A methionine in a surface loop sits at the center of the binding site on this target, a nuclease A inhibitor family protein from Cytophagales. The binder is a helical miniprotein of 92 residues. All structures and binding outcomes here are predictions, with no affinity measurements behind them.

Target sequence: MTNEEPKSSEPTSENKLFTEQANPLLTDLLYPSESDEPIETVTCYLKQAEPLTVSQIKDWQMLPPSVYVEETPETDFWKPVSTDQDWYGDEEKARTAKFQQLKKLAENELTVRQVFRVGESEMDVYLLGLQKNGERAGIKTKIVQT

Starting binder sequence: SLREDFEFYEEALELIIKKLEQAEDKEDQFEYVDKFLAAYKKLKELKRKAEKEGDEELVREIEELLKEYEEDEEINREKFEEFMEEKKRKNS

Folding the sequences together gives this model.
Amino acid sequence: MTNEEPKSSEPTSENKLFTEQANPLLTDLLYPSESDEPIETVTCYLKQAEPLTVSQIKDWQMLPPSVYVEETPETDFWKPVSTDQDWYGDEEKARTAKFQQLKKLAENELTVRQVFRVGESEMDVYLLGLQKNGERAGIKTKIVQT
Amino acid sequence: SLREDFEFYEEALELIIKKLEQAEDKEDQFEYVDKFLAAYKKLKELKRKAEKEGDEELVREIEELLKEYEEDEEINREKFEEFMEEKKRKNS
């Protein structure tokens, strides 16, 4: 252990970015819907401590005024993918375990977490929160419903 | 409409580039870099929608707009000043 503070090239958990920690979990991970879609990390320039508004999401993502945006409960995002089922095979259990790890990472590394859905039948979905360094980060995927 | 969305992005990209040229601090730089990348990505998605609807005229207009800003797509927060200096040299 160091004399006073960590030196180092080997990070403490407080200095790692959420995106750096999430990316290994996201490799080959698809969010299931009518079209299984990849998940990618995102950053957001808004540093305010308060929750973001729908208007700020529209401005952040350069959305035309007519595009529908809503905030949804975080639990609605996680429940379909982080709940294990007795009948799952090995592949589904592995996927569920990755989502459980991703959820834990988000809970540990991001505060003031919010989920936004953009669009109607093909929706971009953003989960965003504040990192310990004050910068906002999260994940994005697409959900297709008809 | 897809045409209204196109007009939105055409105006947005022009404004974003003007703001980037005027940006003096890191917060403005981060904001408008993020907005540029978001708008450019959304314009690519709009092209796909126009193709699905068979609107060949709109597809061509979108392609022309994408080409106008394709060198700017390489912009990022960490190299903002280098990017803006290089852009000024190419435009002179």
């Amino acid at each position: 252990m160091t004399n006073e503070e960590p030196k180092s090239s080997e990070p403490t958990s407080e200095n790692k970015l959420f995106t750096e920690q999430a990316n290994p979990l996201l490799t080959d991970l698809l969010y299931p819907s009518e079209s299984d879609e990849p998940i990618e990390t995102v950053t957001c320039y808004l540093k305010q401590a308060e929750p973001l508004t729908v208007s700020q999401i529209k401005d952040w993502q350069m959305l035309p005024p007519s595009v529908y945006v809503e905030e949804t409960p975080e639990t609605d995002f996680w429940k379909p993918v982080s709940t294990d089922q007795d009948w799952y095979g090995d592949e589904e259990k592995a996927r569920t375990a990755k989502f459980q790890q991703l959820k834990k990472l988000a809970e540990n590394e991001l505060t003031v977490r919010q989920v936004f859905r953009v669009g109607e039948s093909e929706m971009d979905v953003y989960l965003l929160g504040l990192q310990k360094n004050g910068e906002r980060a999260g994940i994005k995927t697409k959900i297709v419903q008809t | 409409s897809l045409r209204e969305d196109f007009e939105f992005y055409e105006e947005a990209l022009e404004l974003i580039i003007k703001k980037l040229e005027q940006a003096e601090d890191k917060e403005d730089q981060f904001e408008y870099v993020d907005k540029f990348l978001a708008a450019y990505k959304k314009l690519k998605e709009l092209k796909r929608k126009a193709e699905k609807e068979g609107d060949e005229e709109l597809v061509r207009e979108i392609e022309e707009l994408l080409k106008e800003y394709e060198e700017d797509e390489e912009i990022n927060r960490e190299k903002f000043e280098e990017f803006m200096e290089e852009k000024k040299r190419k435009n002179s």

The binder's first helix lies along the target loop from Met62 to Pro65, while its second runs past the target's Tyr45, Asp59 and Asp124. Mutations are always in the binder, and each variant is compared with the working design, the best up to that point.

The first variant combines Ile16 to Gln, Glu31 to Ser, Ala38 to Ser and Lys41 to Arg. The original residues touch the target's Met62, Tyr45, Gln61 and Glu40, respectively. Predicted binding is far weaker, and no reliable complex emerges. Making several packing positions polar may be costly, but no single mutation can be blamed.

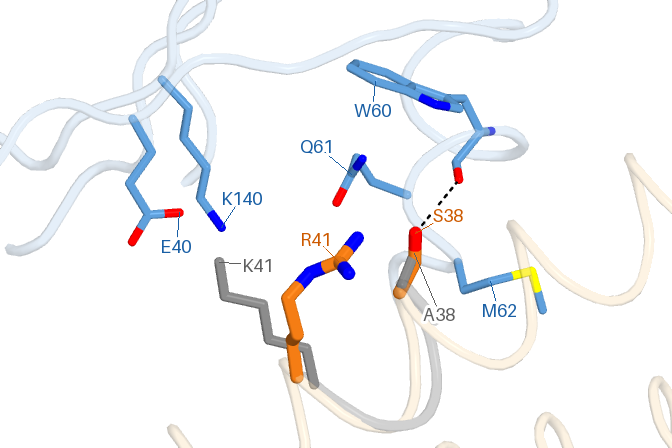
Ala38 to Ser and Lys41 to Arg near target Glu40, Gln61 and Lys140, with old side chains gray, new ones orange and target residues blue. Here and below, any dashes link polar atoms that lie close in one sampled model; the text counts only contacts that most of the models share.

Glu31 to Arg is paired with Ala38 to Pro. The glutamate rests on target Tyr45, close to the like-charged Asp59, and the alanine meets target Gln61. Predicted affinity holds steady. Both packing contacts survive, and relief of the charge repulsion may offset the usual cost of proline in a helix.

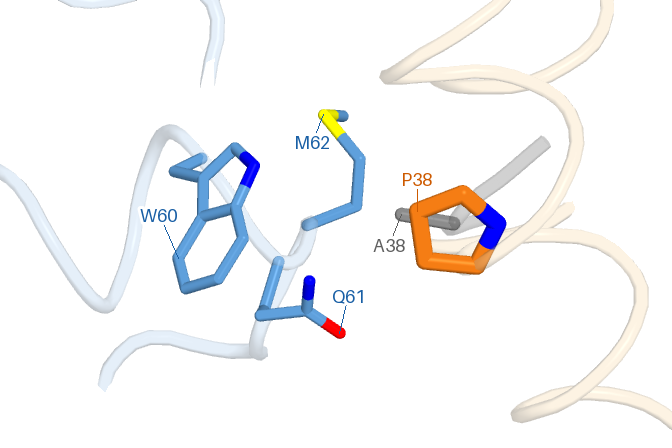
Ala38 to Pro beside target Trp60, Gln61 and Met62.

Asp5 to Tyr, Ala38 to Gln, Lys42 to Val and Arg77 to Val come together. On the target, Asp5 touches Pro64, Ala38 touches Gln61, Lys42 lies on Leu63 and pairs with Asp124, and Arg77 grazes the region around Tyr45. The result is a large predicted loss, with no dependable pose. Valine cannot pair with Asp124, which is one possible cause.

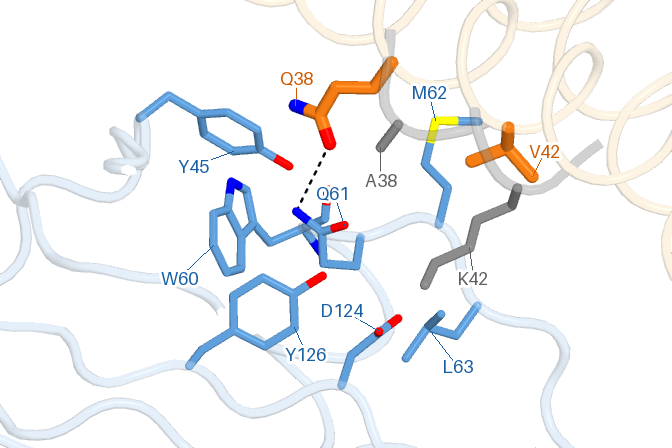
Ala38 to Gln and Lys42 to Val near target Gln61, Leu63 and Asp124.

Lys42 to Arg alters the same partner of target Leu63 and Asp124, alongside Phe83 to Leu at a third-helix position with no lasting target contact. The calculation strongly favors this variant, which becomes the working design. The pose shifts, and Arg42 keeps the lysine's contacts while hydrogen bonding to target Tyr126 and to the backbone and side chain of Gln61. Its guanidinium group, rich in donors, probably explains the gain, although Leu83 is not tested separately.

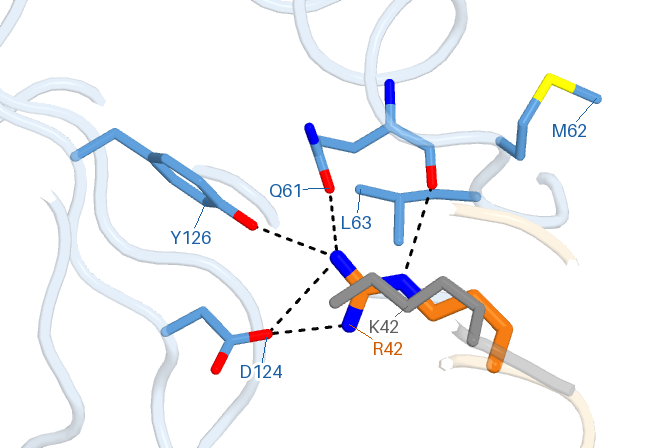
Lys42 to Arg among target Gln61, Leu63, Asp124 and Tyr126.

The next variant carries Phe8 to Leu, Ile16 to Ala, Lys88 to Glu and Arg89 to Glu. Phe8 covers target Leu63 and Pro64, Ile16 meets Met62, Lys88 hydrogen bonds to target Thr19 and Thr41, and Arg89 brushes Leu17 and Glu20. Predicted affinity falls sharply, and the binder finds no settled position. Smaller hydrophobic side chains and new negative charge near Glu20 could both contribute.

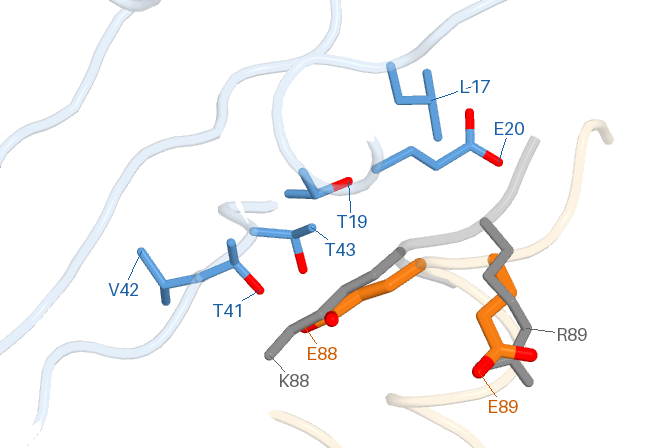
Lys88 to Glu and Arg89 to Glu near target Thr19, Glu20 and Thr41, overlaid on the working design's pose.

Lys35 to Phe replaces a side chain that lies against target Tyr45 and Met62, hydrogen bonds to Tyr45 and the Asp59 backbone, and forms a salt bridge with Asp59. This is strongly disfavored by the calculation, which yields no trustworthy complex. A phenyl ring can pack, but it supplies neither the charge nor the hydrogen bonds.

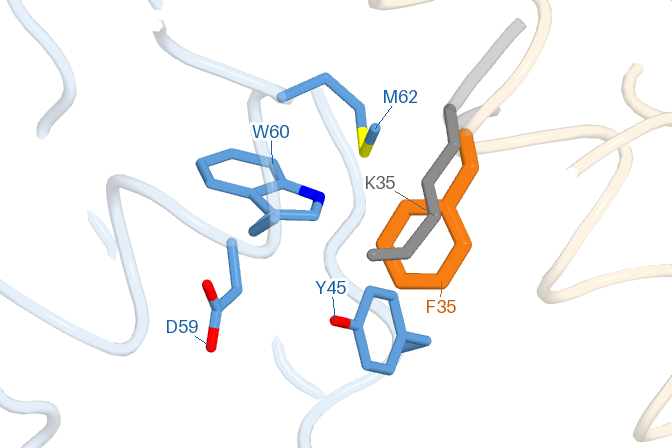
Lys35 to Phe beside target Tyr45, Asp59 and Met62.

Lys35 to Asp, Lys41 to Tyr, Arg42 to Ile and Glu45 to Asp all fall in the second helix. Lys35 pairs with target Asp59, Lys41 and Arg42 pair with target Asp124, and Glu45 lies near that same aspartate. A large predicted loss follows, without a convincing pose. Stripping positive charge from a helix facing acidic residues is the likely cause.

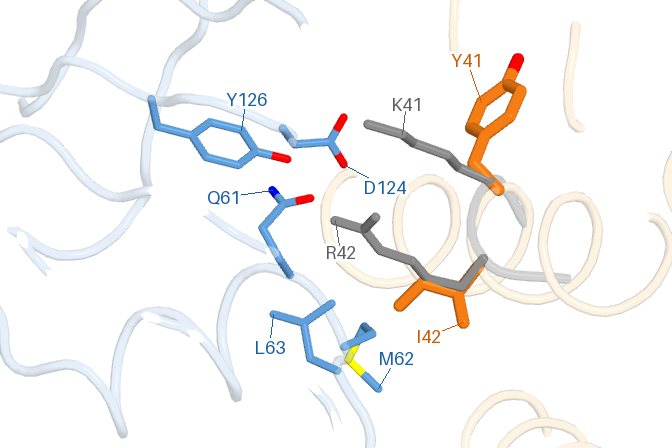
Arg42 to Ile and Lys41 to Tyr near target Gln61, Asp124 and Tyr126, overlaid on the working design's pose.

Lys35 to His again changes the partner of target Tyr45, Asp59 and Met62. Predicted binding is much weaker. Histidine preserves the packing and the hydrogen bond to Tyr45 but loses Asp59, and binder Ala39 comes away from Met62. Shorter than lysine and mostly neutral, it suggests that reach and charge matter here.

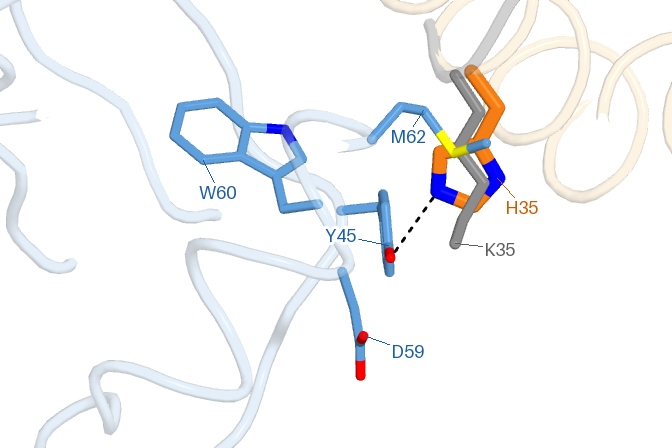
Lys35 to His beside target Tyr45, Asp59 and Met62.

Phe8 to Leu, now alone, changes the first-helix residue covering target Leu63 and Pro64. Predicted affinity drops steeply, and no reliable pose remains. Leucine is also hydrophobic, so the broad, flat ring probably matters, as it often does against proline. This mutation could by itself account for the earlier loss in combination.

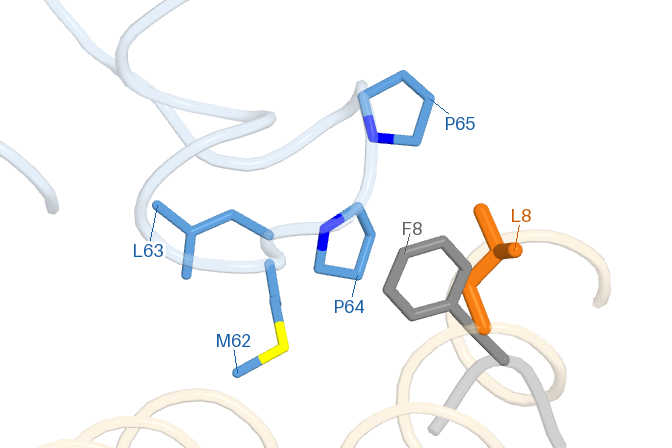
Phe8 to Leu against target Met62, Leu63, Pro64 and Pro65.

Phe30 to Ile affects a second-helix residue with no persistent target contact. There is a predicted gain, and the working design takes up Ile30. The isoleucine only grazes target Tyr45, but binder Lys87 and Lys88 now meet target Glu135 and Leu17, while Lys41 lets go of Asp124. The effect may be indirect, through the way the binder's helices pack together.

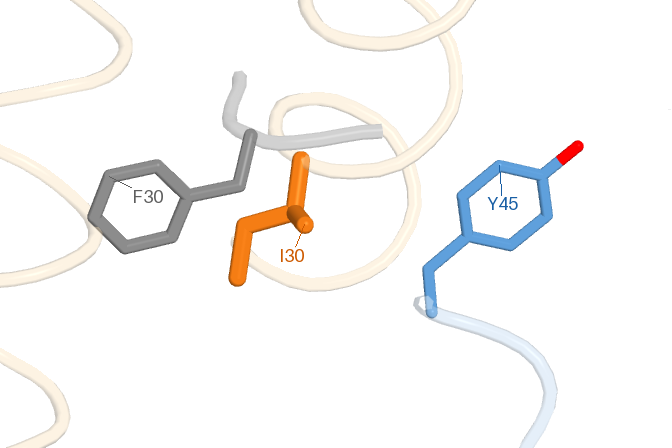
Phe30 to Ile near target Tyr45.

Arg42 to Leu is combined with Phe80 to Ala, Asn91 to Asp and Ser92 to His. Arg42 links target Gln61, Asp124 and Tyr126, Phe80 skims target Thr43, and the two terminal residues meet target Asn15. Predicted binding weakens. In a shifted pose, Leu42 touches only Met62, and binder Tyr9 loses its hold on that methionine. Removal of the arginine's polar bonds is a plausible, though unisolated, cause.

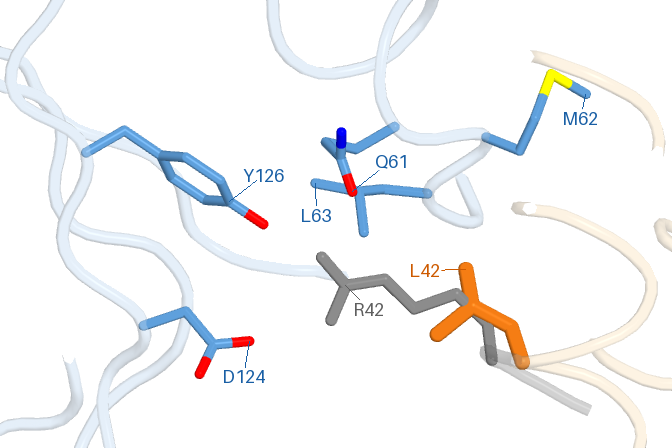
Arg42 to Leu near target Met62, Leu63, Asp124 and Tyr126.

Another variant joins Glu27 to Asp, Glu31 to Lys, Arg42 to Tyr and Glu81 to Lys. Glu27 pairs with target Lys47, Glu31 rests on Tyr45, Arg42 holds its polar network, and Glu81 has no stable target partner. The calculation shows no clear preference, so the working design stands. Tyr42 packs on target Gln61 and Leu63 and hydrogen bonds to Asp124 and Tyr126. A large hydrogen-bond donor may therefore substitute for arginine, though new salt bridges from binder Lys41 and Glu45 could be compensating.

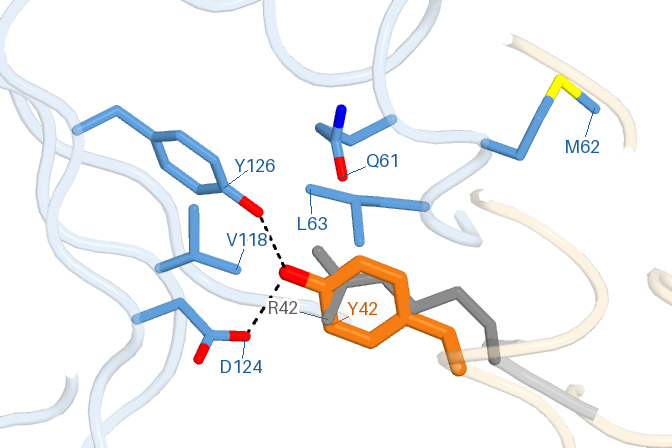
Arg42 to Tyr among target Gln61, Leu63, Asp124 and Tyr126.

Glu31 to Lys recurs with Ala38 to Asn, Glu14 to Pro and Lys67 to Glu. Glu31 sits on target Tyr45 near Asp59, Ala38 touches Gln61 and Met62, and the other two have no regular target contact. Predicted affinity rises, and all four mutations enter the working design. Asn38 adds a hydrogen bond to the backbone of target Trp60, while Lys31 keeps the Tyr45 contact without repelling Asp59. Either could help, although a positive residue at 31 brought no net gain in earlier combinations.

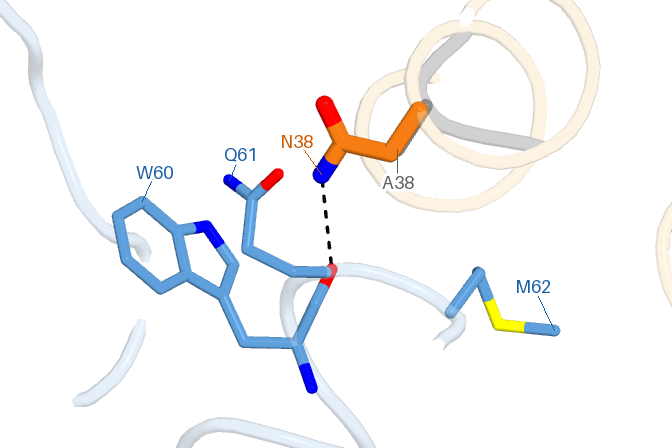
Ala38 to Asn beside target Trp60, Gln61 and Met62.

Tyr9 to Ile accompanies Lys35 to Val. Tyr9 packs against target Met62 and Pro64 and hydrogen bonds to the Met62 backbone, while Lys35 pairs with Asp59. The pair is disfavored by the calculation. Both replacements still touch Met62, but those polar bonds disappear, as do the links from binder Arg42 to Asp124 and Tyr126. Hydrophobic contact alone seems insufficient.

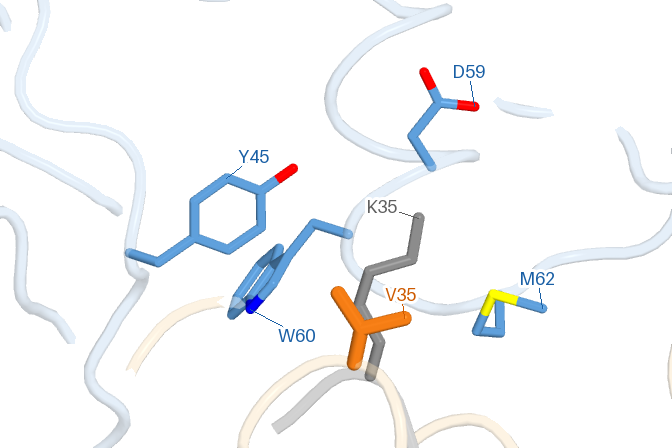
Lys35 to Val beside target Tyr45, Asp59 and Met62.

Glu27 to Asp, on its own, shortens the partner of target Lys47. Predicted binding is essentially unchanged. Aspartate keeps the salt bridge, presumably because the flexible lysine can reach either acid, although binder Lys52 parts from target Glu122. The working design retains Glu27.

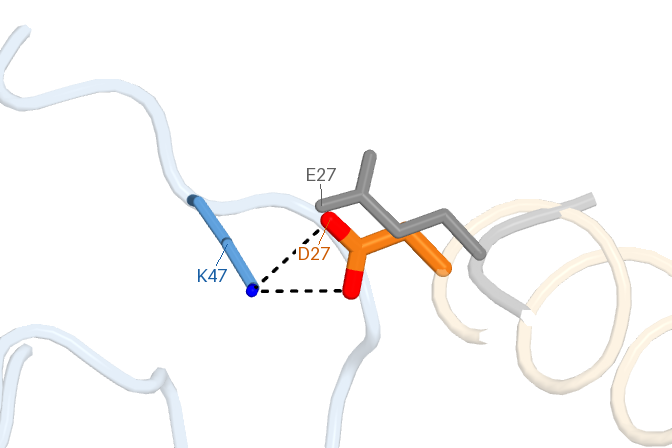
Glu27 to Asp opposite target Lys47.

Ala39 to Gly and Lys41 to His alter a contact with target Met62 and a charge close to target Lys140. Predicted affinity stays about level, and neither is kept. Gly39 hardly reaches Met62, and His41 has no steady partner. Reduced repulsion may balance lost packing, or both effects may be small.

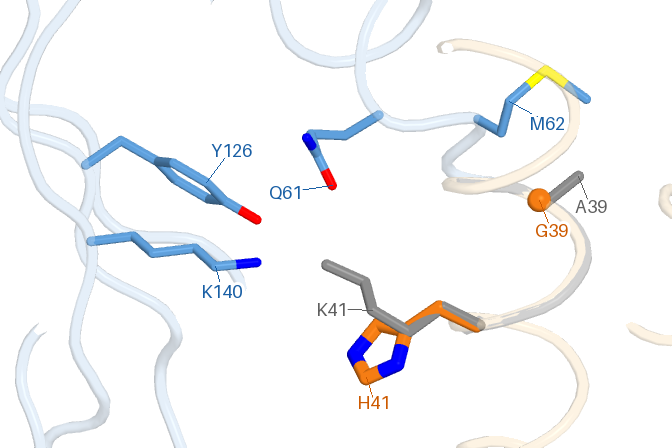
Ala39 to Gly and Lys41 to His near target Met62 and Lys140.

Ala12 to Met enlarges a first-helix residue that just brushes target Met62. The calculation registers neither a clear gain nor a loss, so Ala12 stays. The new methionine does pack on Met62, but further cover may add little to a residue already so well surrounded.

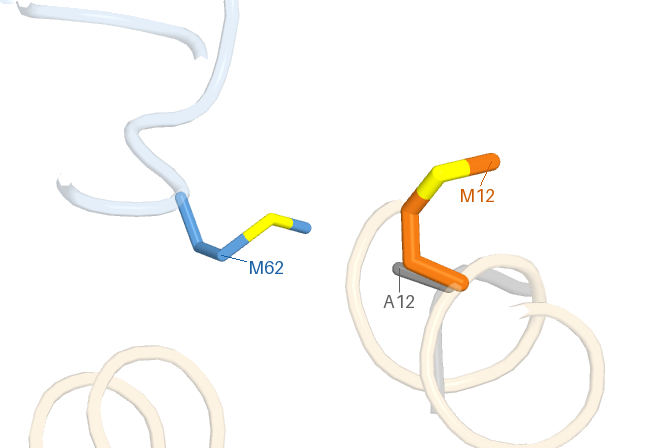
Ala12 to Met beside target Met62.

Ile16 to Ala is paired with Lys41 to Glu, changing a neighbor of target Met62 and the charge near target Lys140. Predicted binding is about the same, and the working design is retained. Neither new residue holds a target contact. Ile16 thus appears dispensable in this setting, and reversing the charge at 41 creates no salt bridge.

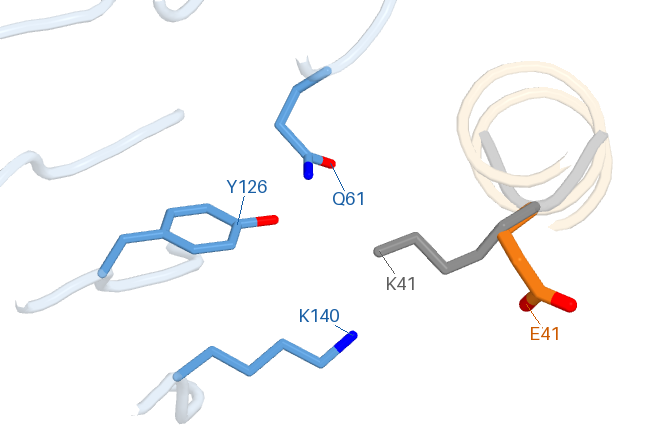
Lys41 to Glu near target Gln61, Tyr126 and Lys140.

The best design overall carries Glu14 to Pro, Phe30 to Ile, Glu31 to Lys, Ala38 to Asn, Lys42 to Arg, Lys67 to Glu and Phe83 to Leu. Its predicted binding is far stronger than that of the start, and its interface is modelled with confidence.

Final binder sequence: SLREDFEFYEEALPLIIKKLEQAEDKEDQIKYVDKFLNAYKRLKELKRKAEKEGDEELVREIEELLEEYEEDEEINREKFEELMEEKKRKNS

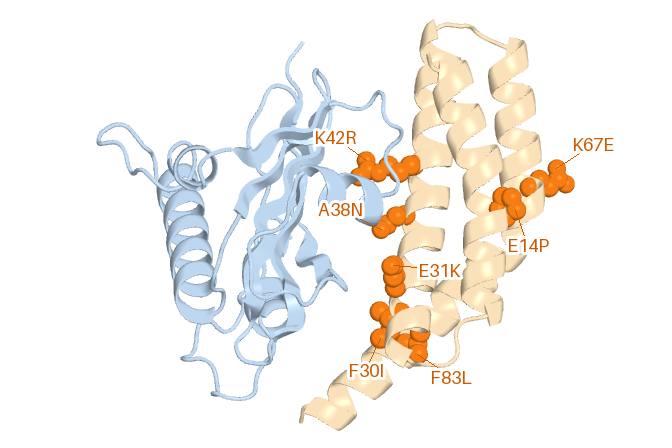
The final complex, with the target pale blue, the binder pale orange and side chains that differ from the start as orange spheres.

The predictions favor a binder that covers the target's Met62 loop and supplies hydrogen-bond donors and positive charge around it. Binder position 8 calls for an aromatic ring against Leu63 and Pro64, and position 35 for a long, positive side chain that lies on Tyr45 and reaches Asp59. Position 42 suits a large donor facing Gln61, Asp124 and Tyr126, with arginine the best supported and tyrosine a possible alternative. Ile30 is favored, perhaps indirectly, while the support for Tyr9, Lys31 and Asn38 comes only from combined mutations. Positions 12, 16, 39 and 41 look more forgiving, and either acid serves at 27. The changes to avoid are leucine in place of the ring at 8, loss of the positive charge at 35 and, on less direct evidence, purely aliphatic side chains at 42.